# Antibody Fv design against a DUF2383 domain-containing protein

The binder covers a helical surface of a DUF2383 domain-containing protein from Gemmatimonadota, where acidic side chains border a patch of aromatic and aliphatic ones.

Target sequence: MTSAVQDVKSRIDAIEQSYEFFLAYAAQGLTTDEGAKSGADLRDFLAKMEGALDGLAEAVEEAVGPAEPEAPWREMVDVVRADAGAALAAIRLVSAQAGVSSRLIDNLNANIHLRALLTDLFLVDELVG

Starting Fv: VH: QVQLQESGPGLVKPSETLSLTCTVSGFSVSKNRWHWVRQAPGKGLEWLGVINFNVGTAYNTPFTSRLTISVDTSKNQFSLKLSSVTAADTAVYYCARNKRLNLDHWGQGTLVTVSS VL: EIVLTQSPDFQSVTPKEKVTITCRASQSVSGFLHWYQQKPDQSPKLLIKHVSISASGIPSRFSGSGSGTDFTLTINSLEAEDAATYYCQQTDEVQVTFGQGTKLEIK

A model of the two together, with the target as the first chain:
Amino acid sequence: MTSAVQDVKSRIDAIEQSYEFFLAYAAQGLTTDEGAKSGADLRDFLAKMEGALDGLAEAVEEAVGPAEPEAPWREMVDVVRADAGAALAAIRLVSAQAGVSSRLIDNLNANIHLRALLTDLFLVDELVG
Amino acid sequence: QVQLQESGPGLVKPSETLSLTCTVSGFSVSKNRWHWVRQAPGKGLEWLGVINFNVGTAYNTPFTSRLTISVDTSKNQFSLKLSSVTAADTAVYYCARNKRLNLDHWGQGTLVTVSS
Amino acid sequence: EIVLTQSPDFQSVTPKEKVTITCRASQSVSGFLHWYQQKPDQSPKLLIKHVSISASGIPSRFSGSGSGTDFTLTINSLEAEDAATYYCQQTDEVQVTFGQGTKLEIK
Repeated sequence: MTSAVQDVKSRIDAIEQSYEFFLAYAAQGLTTDEGAKSGADLRDFLAKMEGALDGLAEAVEEAVGPAEPEAPWREMVDVVRADAGAALAAIRLVSAQAGVSSRLIDNLNANIHLRALLTDLFLVDELVG
Repeated sequence: QVQLQESGPGLVKPSETLSLTCTVSGFSVSKNRWHWVRQAPGKGLEWLGVINFNVGTAYNTPFTSRLTISVDTSKNQFSLKLSSVTAADTAVYYCARNKRLNLDHWGQGTLVTVSS
Repeated sequence: EIVLTQSPDFQSVTPKEKVTITCRASQSVSGFLHWYQQKPDQSPKLLIKHVSISASGIPSRFSGSGSGTDFTLTINSLEAEDAATYYCQQTDEVQVTFGQGTKLEIK
């Protein structure tokens, strides 16, 4: 596995781990992250998700390189770019809030762009490398 | 290669606590989520709960008062305790790894019979 | 709780036939729908993940499709070794659920 492929797999792992945390956080019924045991962890996972999303399509493109089949991979990279950009905007909006409730995270988890990105990446994970 | 192995007593008396351990090899229990699923004889799969080392646990609603799932990273194991058991808890118990939001590896299962 | 309802509960089938099993969710589960095969006296085995992606080592005769609330597992040319119980599963939310199962037997 090349270092470029390792970077993509690591980013997918980070995105998945953050999403799994968000599912658990959404189930806790918290009105704010402030003062909650899991609230500091939530902010860490929001930052982890943001870091993994930023530049994700470029990381996939580098890992694919001159891979076969070329045209379908290029189209998939474009799909990842669009979905990651939209998901990143949602993550940044949530991160900018002074208090992040379980309900707000539940709405983030239901975000169509975040869910589309996850399915894109699980397909990429199967094929890259 | 990832392998999961359930262990624990096969017979538990009513009102006592059912206790099982899943030993994970080939992968760190501190990564990913880890599930317990059971199957009563002749019945379908019933999800019991999940543990994520970094987050905590979630349990199937009917079991929230009786079920505890825990992890021991030093032994690379995760465990299930189900209190106040009855004959209805007789089942094959499986541990499973969550990866990419599906259960990609399962243990062989262990039958636990609840009987006097 | 998201309820998954499979159809049929039981089917007796002839080798080489095309077999279709459905799974209907009580609400949308997007792409977080998976299929498992459980042969008699064995653990469940992941068959199809994320609606349509085959797990490693799964024969090409198995395929999945669907979206939203309606999902299908297809076995294009049934083999005797495919006699098993098949379960759908959703992981769209923390509360994981399975379908009730579909048992296939060979005539």

Binder residues are marked HC (heavy chain) or LC (light chain) and numbered sequentially along each chain; unmarked residues belong to the target. All structures and binding outcomes here are computational estimates, and none has been measured.

At the start, HC Arg100 forms salt bridges with Asp13, Glu16 and Asp125, while HC Leu101 lies against Tyr19, Glu20 and Phe122. LC Phe32 covers Arg115 and Leu118, and LC Lys49 pairs with Glu126. Each candidate is built on and compared with the template, the best design so far.

1. HC K99N + LC S30D + LC K49N is predicted to bind far worse. In the template, HC Lys99 grazes Glu16, LC Ser30 hydrogen-bonds to Arg115 and LC Lys49 pairs with Glu126. The candidate cannot be placed reliably on the target. Losing positive charge and adding negative charge plausibly suits this acidic surface poorly.

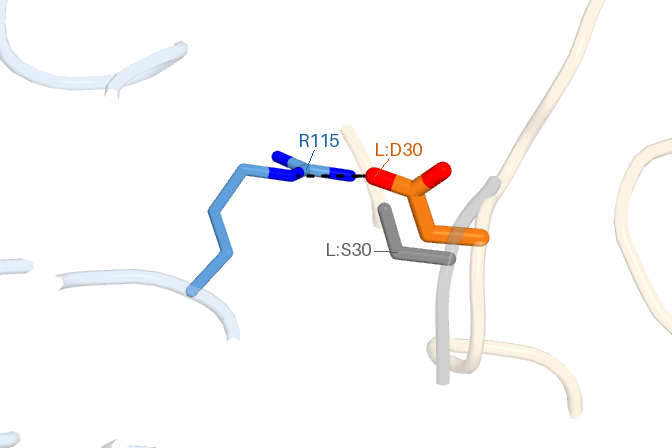
LC S30D beside Arg115, with the old side chain gray, the new one orange and the target blue. Dashes in these pictures mark polar contacts in a single prediction; some don't hold up in repeat predictions, and the text doesn't count them.

2. With LC G31A + LC D92A, predicted affinity is higher, and this becomes the template. LC Ala31 only brushes Thr119, as the glycine does. LC Ala92 trades a salt bridge to Arg115 for faint contact with Tyr19, Leu23 and Arg115, and LC Ser30 loses its hydrogen bond. The contacts do not explain the gain, but the bridge appears dispensable.

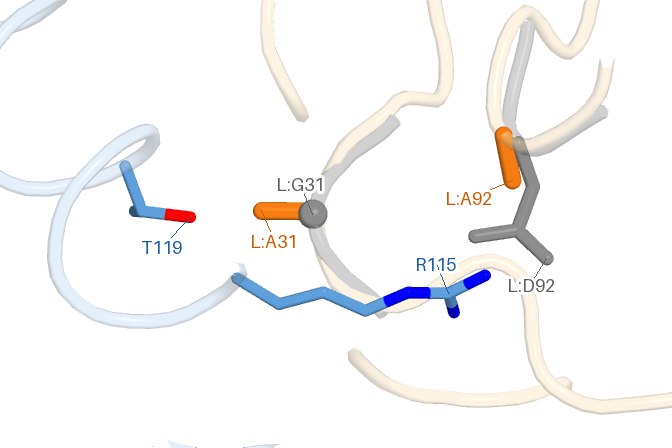
LC D92A and LC G31A with Arg115 and Thr119.

3. HC R33K + HC N98K + LC I53M is predicted to be advantageous and is carried forward. HC Lys33 stays against Glu20 and adds a salt bridge to Glu16. HC Lys98 turns a marginal contact into a salt bridge with Glu20. LC Met53 rests on Leu123 and Glu126 much as isoleucine does. Charge pairing is a likely contributor, though no change is isolated.

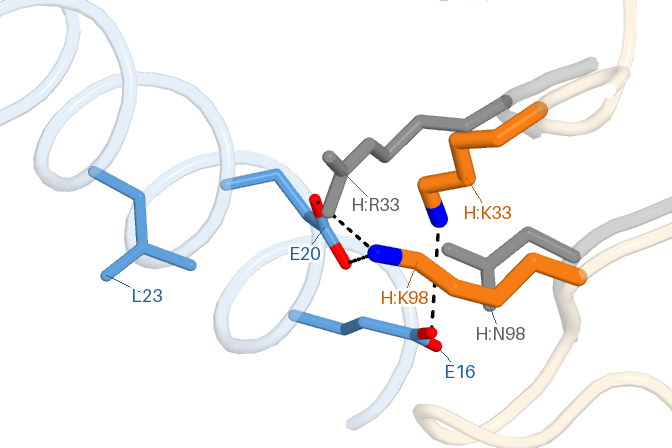
HC R33K and HC N98K with Glu16, Glu20 and Leu23.

4. Predicted affinity is lower for LC F32N + LC E93M. The LC Phe32 ring lies across Tyr19, Arg115 and Leu118, whereas the small, polar asparagine scarcely reaches Tyr19. LC position 93 only skims Leu23 with either side chain, so the lost ring is the likelier cause.

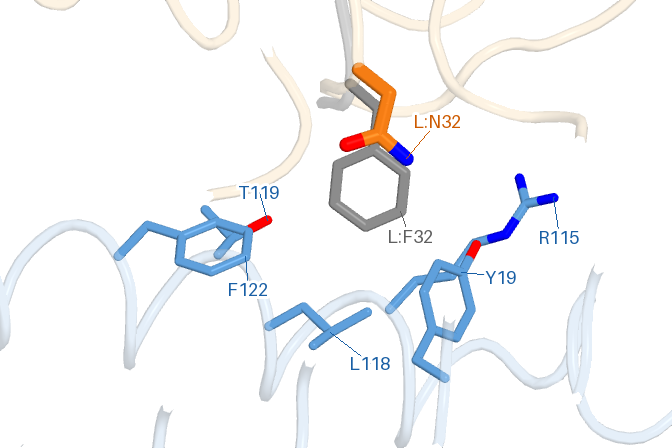
LC F32N with Tyr19, Arg115, Leu118, Thr119 and Phe122.

5. HC R100N + HC L101K + LC K49N is predicted to be severely damaging. The changes remove the arginine serving Asp13, Glu16 and Asp125, put a charge where leucine meets Tyr19 and Phe122, and take away the lysine paired with Glu126. No dependable bound structure emerges, and any of these could be responsible.

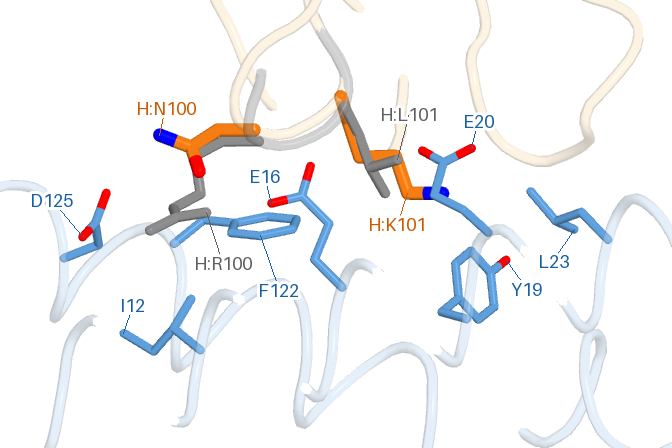
HC R100N and HC L101K laid onto the template's pose, with Ile12, Glu16, Tyr19, Glu20, Phe122 and Asp125.

6. The candidate HC R100M + LC S28Y + LC V94Y is predicted to bind worse. HC Met100 retains packing against Ile12 and Phe122 and the backbone hydrogen bond to Glu16, but loses the salt bridges. LC Tyr28 gives up a backbone hydrogen bond to Arg115, LC Tyr94 adds Ala24, and LC Phe32 shifts from Leu118 toward Phe122. The added packing probably cannot replace the arginine's charge.

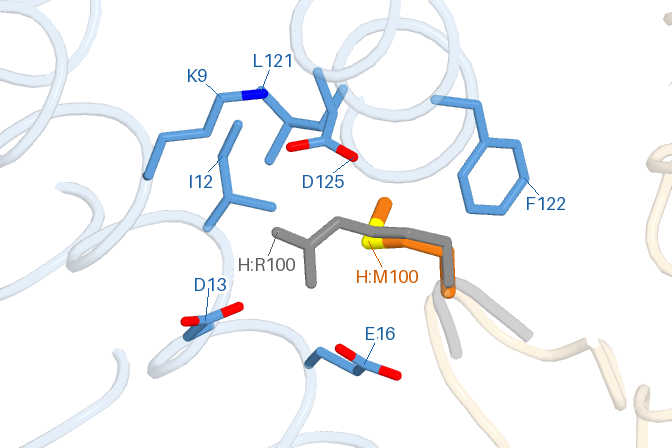
HC R100M with Ile12, Asp13, Glu16, Phe122 and Asp125.

7. For HC L101T + LC S30L, predicted affinity is far lower. In the template, HC Leu101 sits against Tyr19 and Phe122, and LC Ser30 against Arg115; the new geometry is too uncertain to read. Short, polar, beta-branched threonine may fit the aromatic patch badly, although the LC change could also contribute.

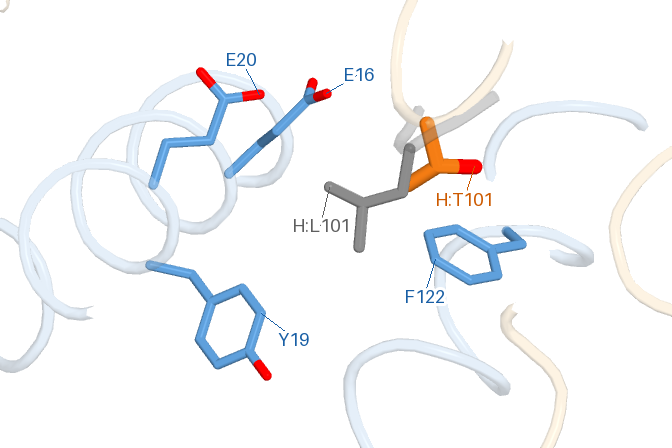
HC L101T with Glu16, Tyr19, Glu20 and Phe122.

8. HC K33R + HC N54S + LC Q95L is predicted to be tolerated without gain, so the template stays. HC Arg33 bridges to Glu20 as well as Glu16, HC Ser54 replaces a glancing contact with a hydrogen bond to Gln17, and LC position 95 remains without lasting target contact. Extra polar contacts need not raise predicted affinity, perhaps because they replace bonds to water.

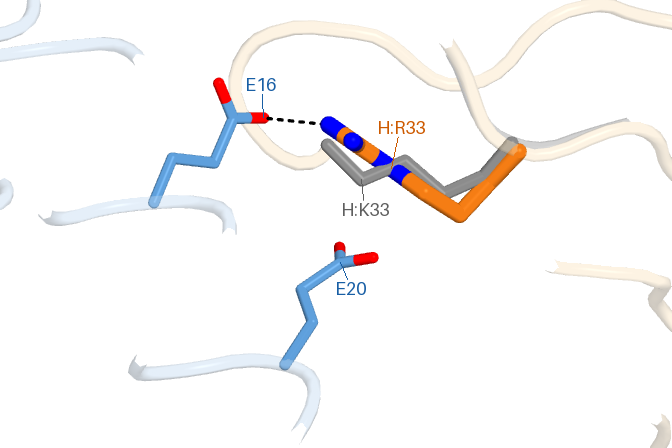
HC K33R with Glu16 and Glu20.

9. HC K33R + HC N52S + HC V55I is predicted to bind better and becomes the template. HC Ile55 keeps valine's contact with Phe21 and extends to Glu20, while HC Ser52 withdraws from a slight contact with Glu20. Here HC Arg33 lies against Glu20 without lysine's bridge to Glu16. Since arginine also appears in the neutral candidate 8, the other changes are the likelier source of the gain.

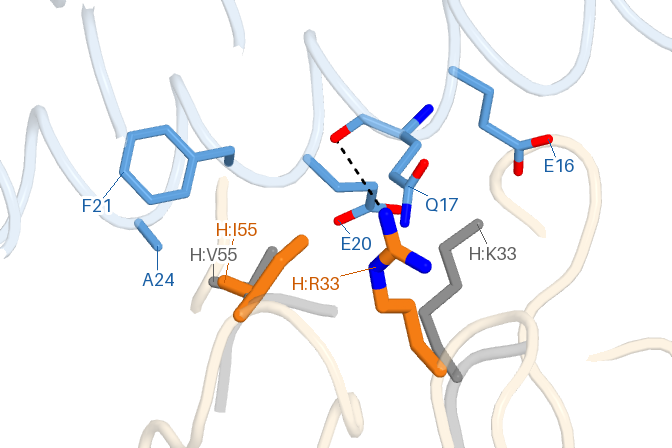
HC K33R and HC V55I with Glu16, Gln17, Glu20, Phe21 and Ala24.

10. Predicted affinity is about unchanged with HC N54M + HC L101M + LC F32M, which is not kept. HC Met54 gains packing on Gln17, Glu20 and Phe45, though HC Ile55 leaves Phe21. HC Met101 holds Tyr19 and Phe122 but loses Glu20 and the backbone bond to Glu16, and LC Met32 retains only Leu118. Flexible, hydrophobic methionine may be an adequate substitute, or gains may offset losses.

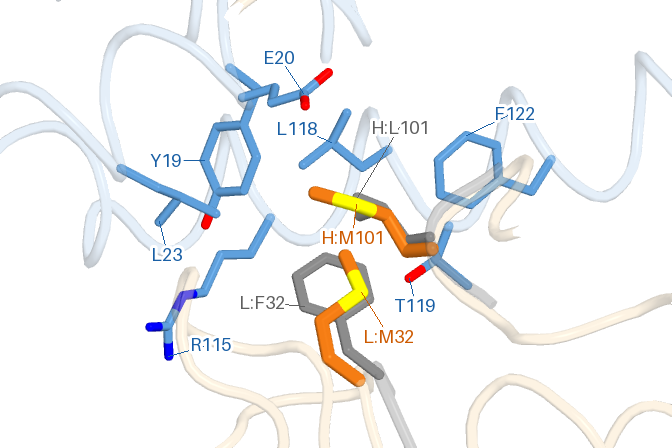
HC L101M and LC F32M with Tyr19, Glu20, Arg115, Leu118 and Phe122.

11. LC S30E + LC M53I is predicted to be damaging. LC Glu30 adds a salt bridge to Arg115, but LC Ile53 hardly reaches Leu123 and Glu126, which methionine covers, and LC Phe32 loses Tyr19. Packing seems to matter more here than pairing with Arg115, in keeping with candidate 2.

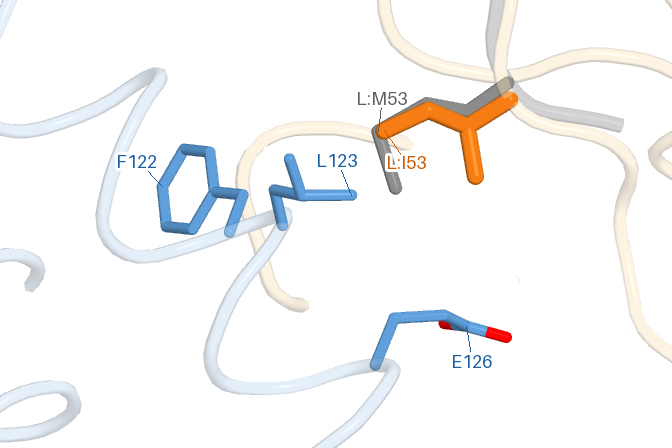
LC M53I with Phe122, Leu123 and Glu126.

12. Predicted affinity is higher with HC A58V + LC E93D + LC V94I, and all are carried forward. LC Ile94 extends valine's contact with Leu23 to Ala24, and HC Asn54 settles against Gln17. HC position 58 stays off the target, and LC position 93 still only skims Leu23. Better coverage of the aliphatic patch is a plausible reason, though indirect effects remain possible.

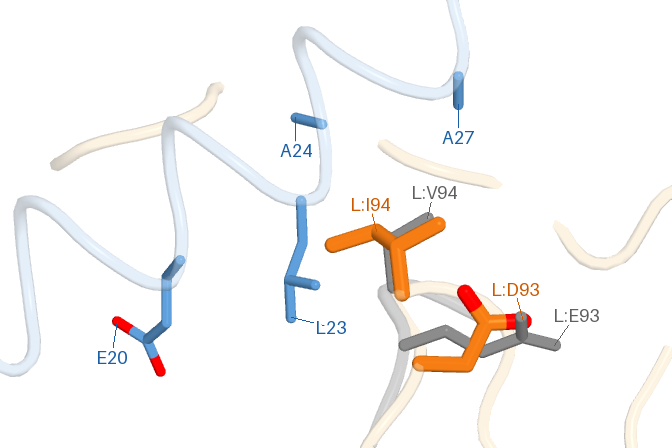
LC V94I and LC E93D with Glu20, Leu23, Ala24 and Ala27.

13. HC L101I + LC F32Y + LC I94L is predicted to bind far worse. HC Ile101 keeps only Phe122, and LC Tyr32 leaves Tyr19, Arg115 and Leu118 for that same residue. Glu16 loses its bridge to HC Arg33 and its backbone bonds from HC positions 100 and 101. LC Leu94 preserves the earlier contacts, which suggests that branching at HC 101 or the hydroxyl at LC 32 disturbs the central fit.

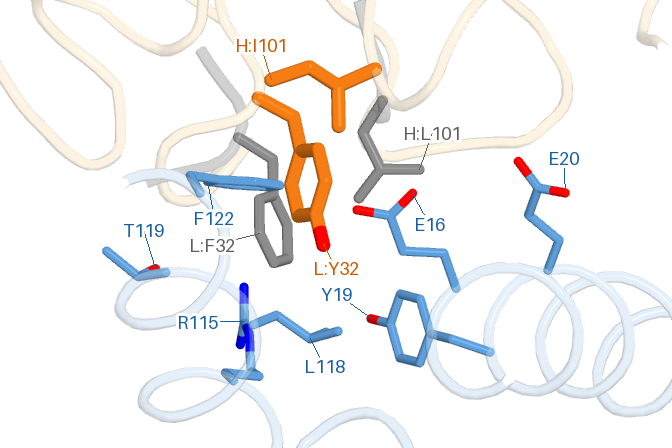
LC F32Y and HC L101I with Glu16, Tyr19, Arg115, Leu118 and Phe122.

14. The pair HC R33Y + HC I55T is predicted to be tolerated, about level with the template, which stays. HC Tyr33 lies on Glu20 without arginine's salt bridges, and HC Thr55 keeps Glu20 and Ala24 but loses Phe21. Hydrogen bonds from HC Asn54 to Glu20 and HC Leu101 to Glu16 also disappear. The contacts do not explain why these losses cost so little.

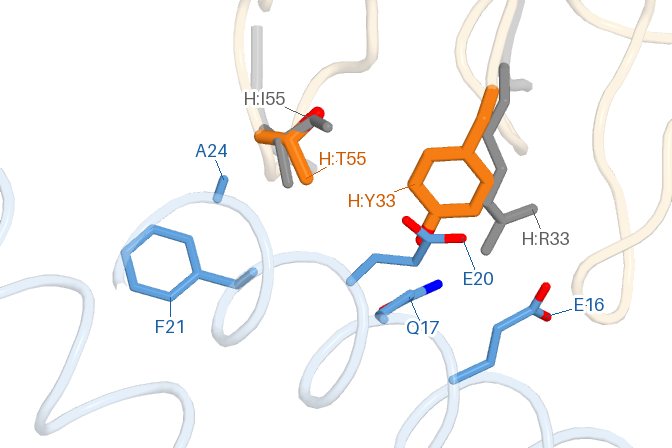
HC R33Y and HC I55T with Glu16, Gln17, Glu20, Phe21 and Ala24.

15. With HC N54V + HC K99N + LC I94M, predicted affinity is lower. HC Val54 exchanges hydrogen bonds to Glu20 and the Gln17 backbone for contact with Phe21 and Phe45, while HC Phe53 loses Gln17 and HC Ile55 loses Phe21. LC Met94 still covers Leu23 and Ala24. HC Asn99 removes a charge near Asp13 and Glu16, so either HC change could account for the drop.

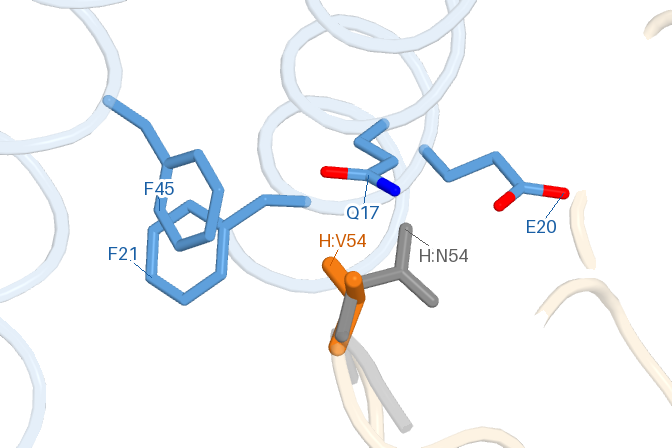
HC N54V with Gln17, Glu20, Phe21 and Phe45.

16. HC I55K + LC F32I + LC H50I is predicted to be strongly damaging. HC Lys55 abandons Glu20, Phe21 and Ala24, and LC Ile32 keeps only a trace of contact with Tyr19. LC Ile50 adds Thr119 to Phe122, but HC Arg33 loses Glu16 and HC Asn54 its bond to Gln17. Losing hydrophobic packing on both chains probably loosens the whole interface.

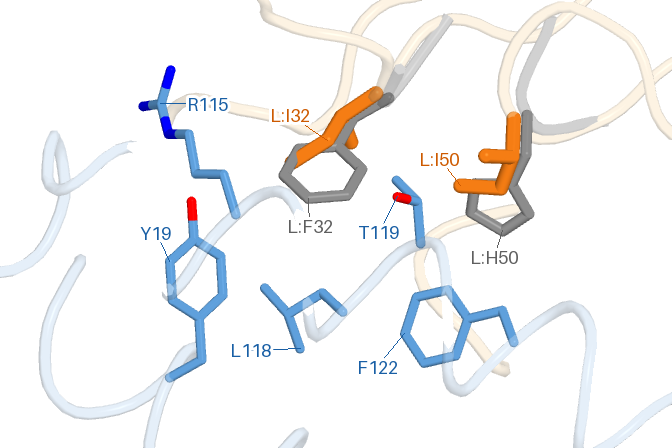
LC F32I and LC H50I with Tyr19, Arg115, Leu118, Thr119 and Phe122.

The best design is candidate 12, which has a confidently modelled interface and is predicted to bind far better than the start. It carries HC N52S + V55I + A58V + N98K and LC G31A + I53M + D92A + E93D + V94I, with HC position 33 restored to arginine.

Final Fv: VH: QVQLQESGPGLVKPSETLSLTCTVSGFSVSKNRWHWVRQAPGKGLEWLGVISFNIGTVYNTPFTSRLTISVDTSKNQFSLKLSSVTAADTAVYYCARKKRLNLDHWGQGTLVTVSS VL: EIVLTQSPDFQSVTPKEKVTITCRASQSVSAFLHWYQQKPDQSPKLLIKHVSMSASGIPSRFSGSGSGTDFTLTINSLEAEDAATYYCQQTADIQVTFGQGTKLEIK

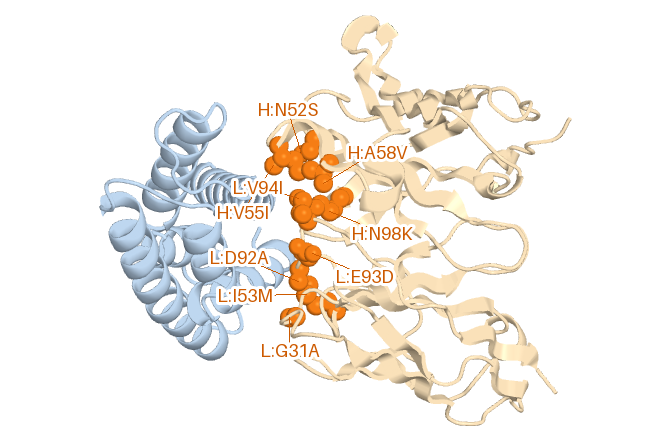
The final complex, with the target pale blue, the binder pale orange and side chains that differ from the start as orange spheres.

The predictions favor positive charge facing the target's acids: HC Arg100 at Asp13, Glu16 and Asp125, HC Lys98 at Glu20, and LC Lys49 at Glu126. At the centre they favor HC Leu101 on Tyr19 and Phe122, and LC Phe32 on Tyr19, Arg115 and Leu118, with methionine tolerated at both in one combination. Around these, they favor medium hydrophobic side chains: HC Ile55 on Phe21, LC Ile94 on Leu23 and Ala24, and LC Met53 on Leu123. HC position 33 is more permissive, accepting arginine, lysine or tyrosine.

Because changes come in groups, each preference is an inference. The predictions argue against neutralizing HC Lys99, HC Arg100 or LC Lys49, against beta-branched or charged residues at HC 101, and against asparagine, isoleucine or tyrosine at LC 32. They also favor preserving hydrophobic packing over adding a salt bridge to Arg115.